The target was the ribosome hibernation promoting factor from Pelagicoccus.

Target sequence (residues named without a prefix): MNRIIISCNHFEITDSIKSFVHMKFRRLFHHYEDMIRIRVELTLDSGKASEKRFQARALIELRGPDIVANAESENAYAALDAIFDKAERQLRHRVRLARHKRERVIHRLRRSARMPRAFRQLLPA

Starting antibody Fv (heavy chain H: and light chain L:, each numbered sequentially): VH: QVQLVQSGAEVKKPGASVKLSCKASGYEFTFFGLHWVRQAPGQSLEWLGWIDPEDGKTQYSQKFQDRVTITRDTSARTSYMELSSLRSGDTAVYFCARGEYFPDSKESGYWGKGTLVTVSS VL: DIQMTQSPDSLAVSLGERATINCKSSQSLYDILFGGYALAWYQQKPGQPPKVLIYWASKRASGVPDRFSASGSGTDFTLTISSLQAADVAVYYCHQDLQKPYTFGQGTKVEIK

Predicted starting complex, target first:
Amino acid sequence: MNRIIISCNHFEITDSIKSFVHMKFRRLFHHYEDMIRIRVELTLDSGKASEKRFQARALIELRGPDIVANAESENAYAALDAIFDKAERQLRHRVRLARHKRERVIHRLRRSARMPRAFRQLLPA
Amino acid sequence: QVQLVQSGAEVKKPGASVKLSCKASGYEFTFFGLHWVRQAPGQSLEWLGWIDPEDGKTQYSQKFQDRVTITRDTSARTSYMELSSLRSGDTAVYFCARGEYFPDSKESGYWGKGTLVTVSS
Amino acid sequence: DIQMTQSPDSLAVSLGERATINCKSSQSLYDILFGGYALAWYQQKPGQPPKVLIYWASKRASGVPDRFSASGSGTDFTLTISSLQAADVAVYYCHQDLQKPYTFGQGTKVEIK
């Protein structure tokens, strides 16, 4: 099942770009098991200044709300690096928030006098 | 470990066809294109073509386009190269090579050991 | 097609001395997608597949000793072995992967004098 979908607008996708995106973005699946699919779009806009002629967009499809990252750069690989970094930061933040919420729930449950002994054994330490 | 294991040497007569295989292991087969390159004795390397294992799309050198066919079997993680209408000038070692990961990749330079094809009367 | 021309065709160098190989392409190898030059250097020993030494004109591949260096831009590229060792006896090829068909230089054979 191909969980990374790549599209290029206004230039022909190369096997090097495909390999780069797959190798780079596969790491997100390794650390973030809630992820369904990643869509990467790269656009060449020759009408813009050279610093902005490559536009990259990542859509990270999750069980919860999606993550979108956008970046512009003078070359395709720099734009792809930038959206990866932005997406990774957003994913890391999402994971941190989820861990914090889970820890508060566990802390609250451990304080309850009514929590069954068997149920407490299922909680992480 | 990335490995590309190629089929054994072949001896063919002029006018025949040969089908060579290249089995990949140690990486995600569909992430990288596979190239086929040959080297005649004492000569430089000559690119034959390329396949994208994900969808099976190919590009061939114009010199070989009417004689070469590159295919793959994704479940076997194997690419095949068939060269038809063989002639003595096709005697060479035939290599498969994994496409390079640019620009910051430490995973480049993976070639099979090559398959000698000898075409003689 | 992009033609790749190497010089010299063969080179004899004393152990520990510098070896220099030149490569010229028939057109610029600048890759706008990467922002660099799509030029690689390969080493090949008898009975072996080619081994990449340099990619993107100047970047050493993993595990390649620092006595190998390369430079160049546009159409003119150079591979240098700063202190030749016995293990460096091989044929060296430049290679462009800017546009298909990808092409190789004719090779430079490096020998010990």

Every structure and verdict on binding came from a computed prediction of the interface, not from measurement.

## Design 1: Two methionines

H:Pro103Met with L:Phe34Met ranked worse than the starting antibody, which remained the incumbent. H:Pro103 in CDR-H3 had rested against the target's Phe20 and Tyr77, and L:Phe34 in CDR-L1 had also met Tyr77. The mutant could not be placed reliably on the target. Flexible methionines may have fitted this aromatic patch less well than the rings they replaced, but either mutation could have been responsible.

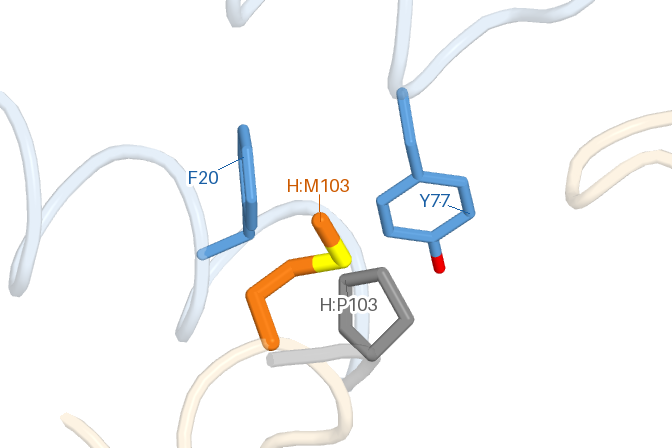
H:Pro103Met beside Phe20 and Tyr77, with the old side chain gray, the new one orange and the target's residues blue. In every panel, a dashed line is a polar contact in that particular model; the text counts only contacts that most of the models share.

## Design 2: A CDR-H3 tyrosine

H:Tyr101Leu brought a large predicted loss. The tyrosine had made no consistent contact with the target, and the mutant's binding mode was uncertain, so contacts did not explain the result. One possibility is that the tyrosine supported the shape of CDR-H3.

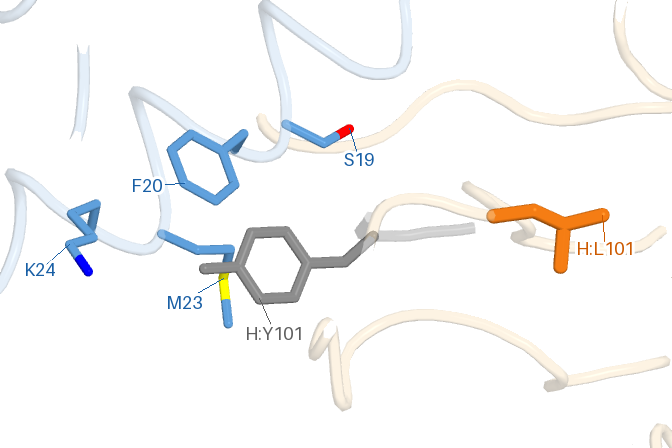
H:Tyr101Leu overlaid on the incumbent's pose, near the target's Ser19, Phe20, Met23 and Lys24.

## Design 3: A charge reversal and a larger ring

Combining H:Glu54Lys and L:Phe34Trp was predicted to impair binding severely. In the incumbent, H:Glu54 of CDR-H2 hydrogen-bonded to Asn2, while L:Phe34 lay against Tyr77. No dependable complex emerged for the mutant. A lysine side chain cannot accept a hydrogen bond as glutamate does, and tryptophan may have crowded Tyr77.

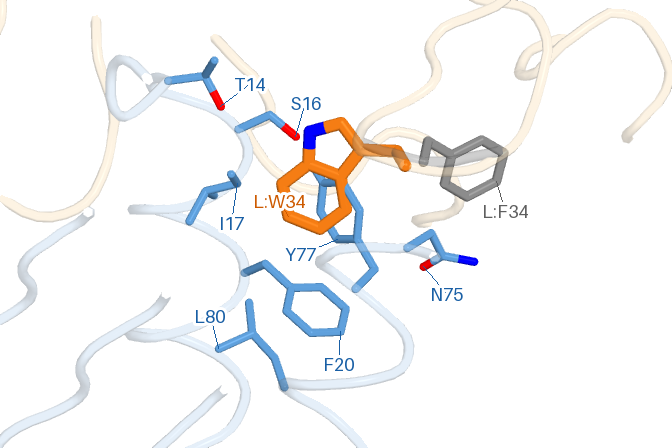
L:Phe34Trp superimposed on the incumbent's pose, among target residues including Ile17, Phe20, Asn75 and Tyr77.

## Design 4: Two CDR-H3 positions

The design carrying H:Phe102Ser and H:Glu107Met ranked far worse. H:Phe102 had only grazed Ser16 and Phe20, and H:Glu107 had just brushed Met23. Such light contacts hardly explained why the mutant lacked a convincing placement. Removing a ring and a charge together may have altered the loop itself.

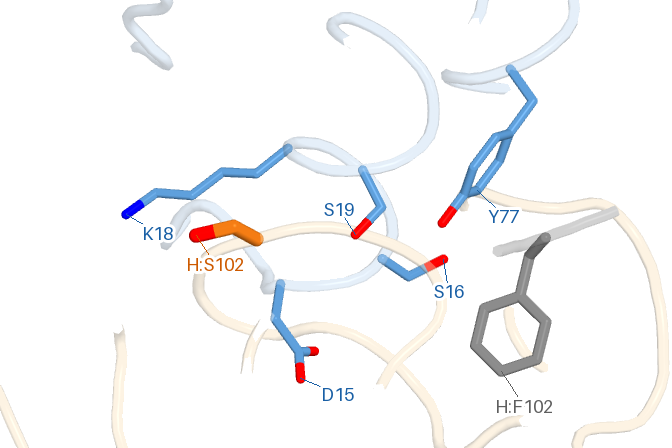
H:Phe102Ser laid onto the incumbent's pose, near the target's Asp15, Ser16, Ser19 and Tyr77.

## Design 5: Polar rings in CDR-H1 and CDR-L1

H:Phe32His and L:Leu33Tyr together gave a predicted loss. H:Phe32 had leaned on Ser19 and Met23 in a target helix. L:Leu33 had nestled against Phe11 and Phe54, its backbone hydrogen-bonded to that of Ala76. The new contacts could not be established, but both mutations put polar groups where nonpolar side chains had packed, a plausible cost.

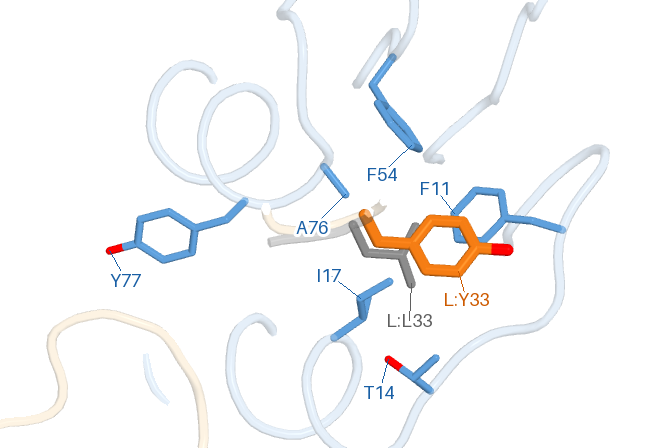
L:Leu33Tyr with the target's Phe11, Ile17, Phe54 and Ala76.

## Design 6: A hydroxyl and a branch point

Pairing H:Tyr101Phe with L:Leu33Ile ranked far worse than the incumbent. The first mutation removed a hydroxyl from a residue with no regular target partner. The second moved a branch closer to the backbone at the residue that met Phe11, Phe54 and Ala76. The resulting complex was too uncertain to read, and neither mutation could be blamed alone. Chemical similarity had offered no protection.

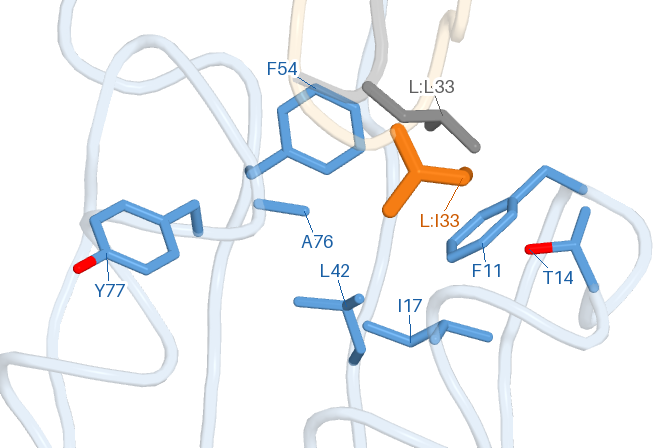
L:Leu33Ile with the target's Phe11, Leu42, Phe54 and Ala76.

## Design 7: Two heavy-chain aromatics

H:Phe31Trp plus H:Tyr101Leu produced a large predicted loss. H:Phe31 in CDR-H1 had lain across His22, Met23 and Arg26, with a backbone hydrogen bond to Ser19, whereas the mutant had no trustworthy pose. Because H:Tyr101Leu had already ranked far worse alone, this design said little about the tryptophan.

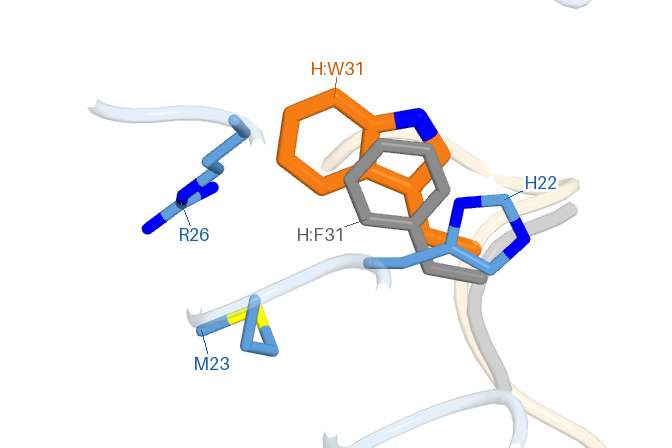
H:Phe31Trp overlaid on the incumbent's pose beside the target's His22, Met23 and Arg26.

## Design 8: Ring changes in CDR-H2 and CDR-L1

H:Asp52Trp with L:Phe34Gly was predicted to improve binding, and both mutations entered the new incumbent. H:Asp52 had formed a salt bridge with Lys18, while the tryptophan packed against both Asp15 and Lys18. L:Gly34 gave up the phenylalanine's packing on Tyr77 and only skimmed Asn75 and Tyr77. Elsewhere, L:Tyr30 gained a hydrogen bond to Arg53, and H:Asp104 no longer sat close to the like-charged Asp81.

A broad ring can cover the hydrocarbon portions of charged side chains, which may have outweighed the salt bridge. Glycine may also have let the loops settle differently. The two contributions could not be separated.

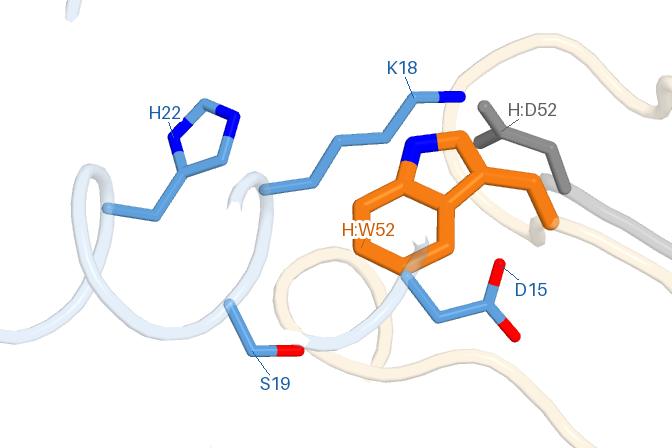
H:Asp52Trp with the target's Asp15, Lys18, Ser19 and His22.

## Design 9: Charges in CDR-H2

H:Trp50Arg and H:Trp52Glu ranked far worse than the new incumbent. H:Trp50 had both packed against and hydrogen-bonded to Asp15, and H:Trp52 had covered Asp15 and Lys18. Although the new charges complemented those target residues on paper, no reliable complex was predicted. This suggested that aromatic shape mattered more here than charge matching.

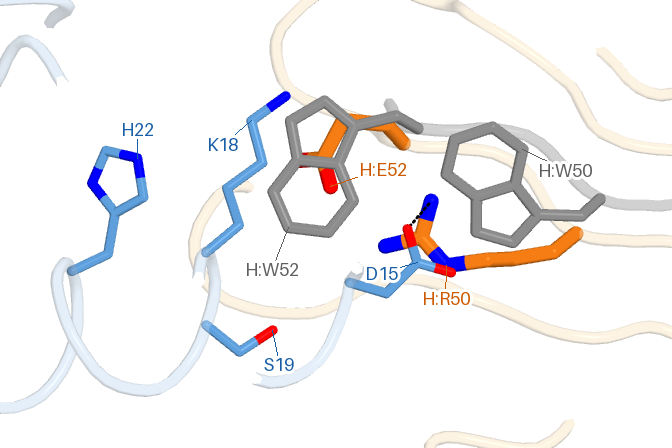
H:Trp50Arg and H:Trp52Glu near the target's Asp15, Lys18, Ser19 and His22.

## Design 10: Two CDR-H1 positions

With H:Phe31Ile and H:Gly33Asp, predicted binding fell sharply. Isoleucine removed the ring that had spanned His22, Met23 and Arg26, while aspartate added bulk and charge where glycine had made no steady contact. The mutant's placement was unresolved, so lost packing and a disturbed loop both remained possible causes.

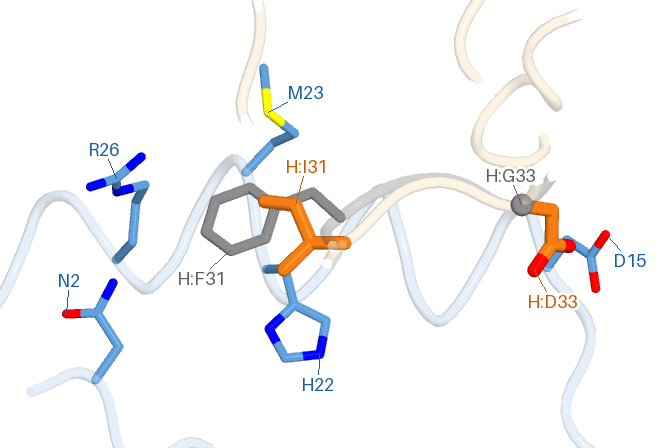
H:Phe31Ile and H:Gly33Asp laid onto the incumbent's pose, with the target's Asp15, His22, Met23 and Arg26.

## Design 11: A shorter acid and a tyrosine

H:Glu100Asp combined with L:Leu33Tyr ranked far worse. H:Glu100 in CDR-H3 had only brushed Ser16, whereas L:Leu33 had engaged Phe11, Phe54 and Ala76. No credible pose showed what replaced these contacts. Tyrosine at this light-chain position had now appeared in two losses, hinting that it was too bulky, though it was never tested alone.

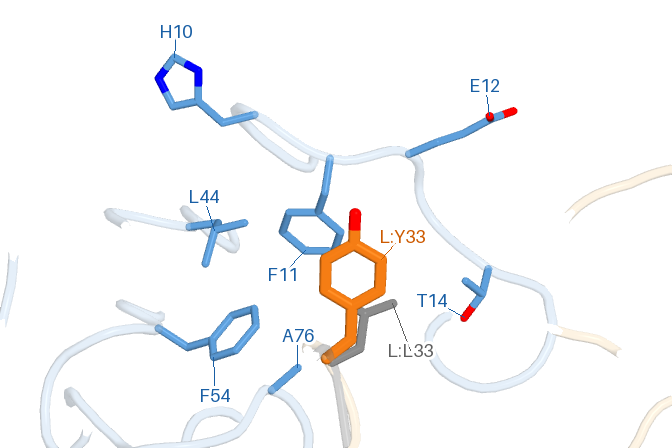
L:Leu33Tyr among the target's Phe11, Thr14, Leu44, Phe54 and Ala76.

## Design 12: Leucine and glutamine

H:Phe32Leu with L:Gly34Gln was predicted to impair binding greatly. Leucine replaced the flat ring lying on Ser19 and Met23, and glutamine put a side chain back near Asn75 and Tyr77. The mutant could not be positioned with confidence. The helix may have preferred phenylalanine, CDR-L1 may have depended on glycine's freedom, or both.

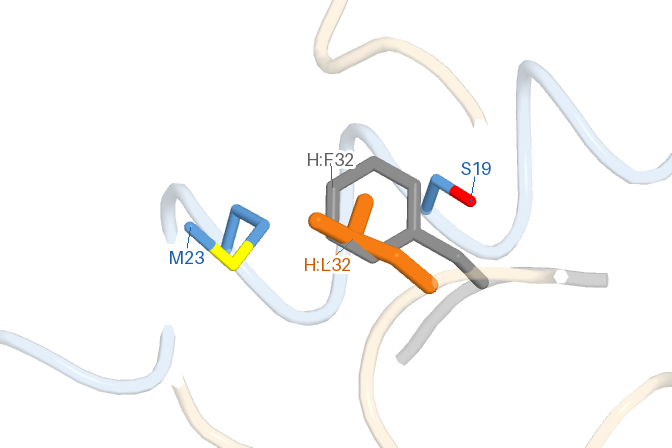
H:Phe32Leu beside the target's Ser19 and Met23.

## Design 13: Proline in CDR-L1

L:Leu33Pro ranked better and was carried forward into the incumbent. Proline kept leucine's packing against Phe11 and Phe54 and the backbone hydrogen bond with Ala76, while the bond from L:Tyr30 to Arg53 disappeared. The contacts therefore did not account for the gain. Proline restricts its own backbone, so it may have held the loop in a shape suited to this hydrophobic patch.

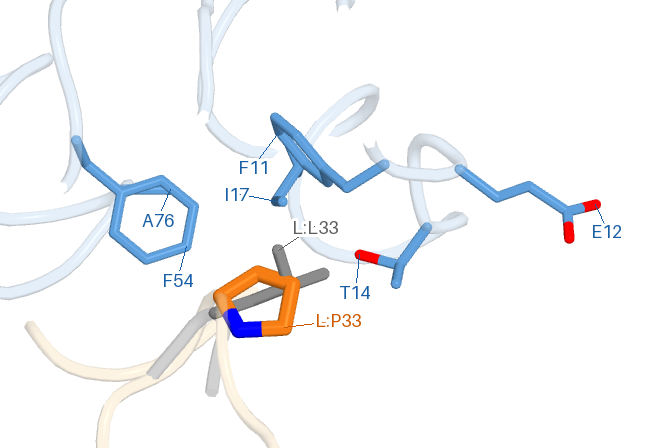
L:Leu33Pro with the target's Phe11, Ile17, Phe54 and Ala76.

## Design 14: Glutamate in CDR-L1

L:Gly35Glu gave a predicted loss. The glycine had made only a glancing contact with Asn75. Glutamate reached far enough to pack against Glu74, but this brought two negative charges together. Repulsion probably cost more than the extra contact provided.

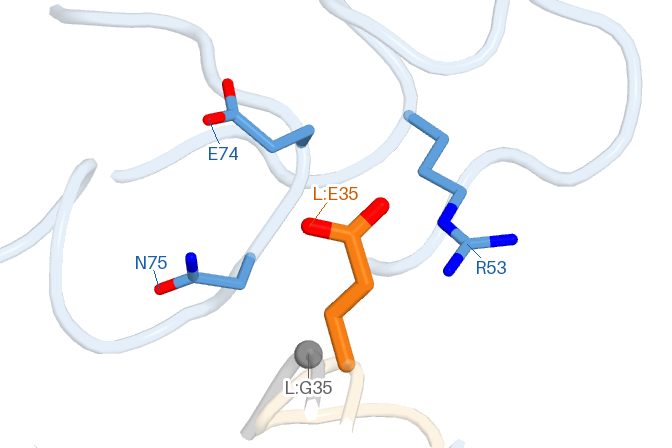
L:Gly35Glu near the target's Arg53, Glu74 and Asn75.

## Design 15: Two hydrophobic exchanges

H:Trp52Phe with L:Ile32Leu ranked worse, leaving the incumbent in place. H:Phe52 retained the contacts with Asp15 and Lys18 and added His22. L:Ile32 had by now come to rest on Phe54, and leucine reached Leu44 and Arg53 as well. In addition, H:His35 hydrogen-bonded to Asp15, H:Glu54 met His22, and H:Asp55 formed a salt bridge with Lys18. These additions left the loss unexplained and showed that a busier interface need not rank better.

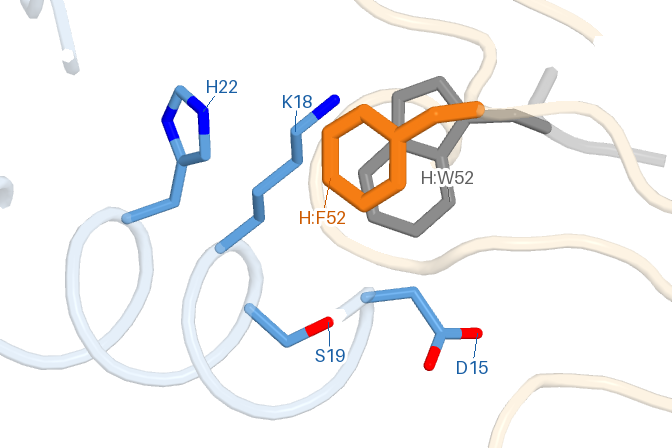
H:Trp52Phe with the target's Asp15, Lys18, Ser19 and His22.

## Design 16: Methionine and leucine in CDR-H3

H:Gly99Met and H:Phe102Leu yielded a predicted gain, and this design became the incumbent. Neither H:Gly99 nor H:Met99 contacted the target consistently. H:Phe102 had been making a backbone hydrogen bond to Ser16, whereas leucine packed against Ser16, Ser19 and Phe20. Leucine may have fitted the helix face more closely, although methionine could have contributed by supporting the loop.

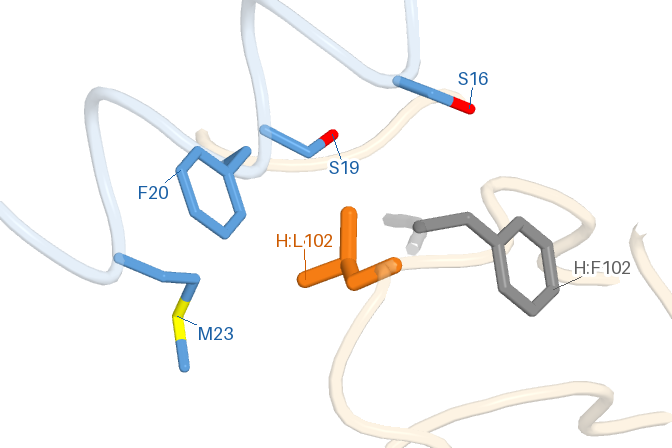
H:Phe102Leu beside the target's Ser16, Ser19, Phe20 and Met23.

## What the predictions favored

Design 16 was the best overall and ranked far better than the start, with a confidently predicted interface. It carried H:Asp52Trp, H:Gly99Met, H:Phe102Leu, L:Leu33Pro and L:Phe34Gly.

Final sequence: VH: QVQLVQSGAEVKKPGASVKLSCKASGYEFTFFGLHWVRQAPGQSLEWLGWIWPEDGKTQYSQKFQDRVTITRDTSARTSYMELSSLRSGDTAVYFCARMEYLPDSKESGYWGKGTLVTVSS VL: DIQMTQSPDSLAVSLGERATINCKSSQSLYDIPGGGYALAWYQQKPGQPPKVLIYWASKRASGVPDRFSASGSGTDFTLTISSLQAADVAVYYCHQDLQKPYTFGQGTKVEIK

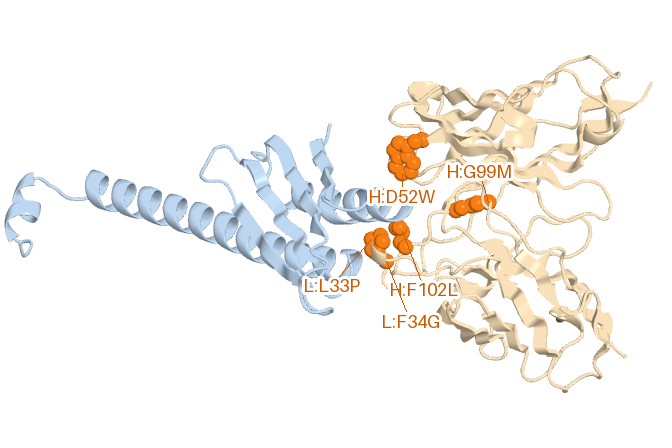
The whole final complex, with the target pale blue, the binder pale orange and the side chains that differ from the start as orange spheres.

The predictions favored a binder that covered the target helix from Asp15 to Arg26 with aromatic and nonpolar side chains. H:Trp50 and H:Trp52 lay over Asp15 and Lys18, and H:Phe31 and H:Phe32 together spanned Ser19, His22, Met23 and Arg26. The smaller H:Leu102 and H:Pro103 met Phe20, with H:Pro103 and L:Trp56 also packing against Tyr77. Salt bridges from L:Lys100 to Asp15 and from H:Glu28 to Arg26 flanked this stretch, although neither was probed by mutation, and H:Glu100 remained close to the like-charged Asp15.

At the neighboring hydrophobic patch, the preferred CDR-L1 placed the compact L:Pro33 against Phe11, Ile17 and Phe54 while preserving the backbone bond to Ala76. It kept L:Ile32 on Phe54 and carried no side chains at L:Gly34 and L:Gly35.

The clearest things to avoid, each tested alone, were an acid at L:Gly35, next to the target's Glu74, and leucine in place of H:Tyr101, despite that tyrosine's lack of steady contact. Paired mutations also argued, less directly, against charging the CDR-H2 tryptophans, replacing the CDR-H1 phenylalanines, or putting a bulky polar ring where L:Pro33 sat.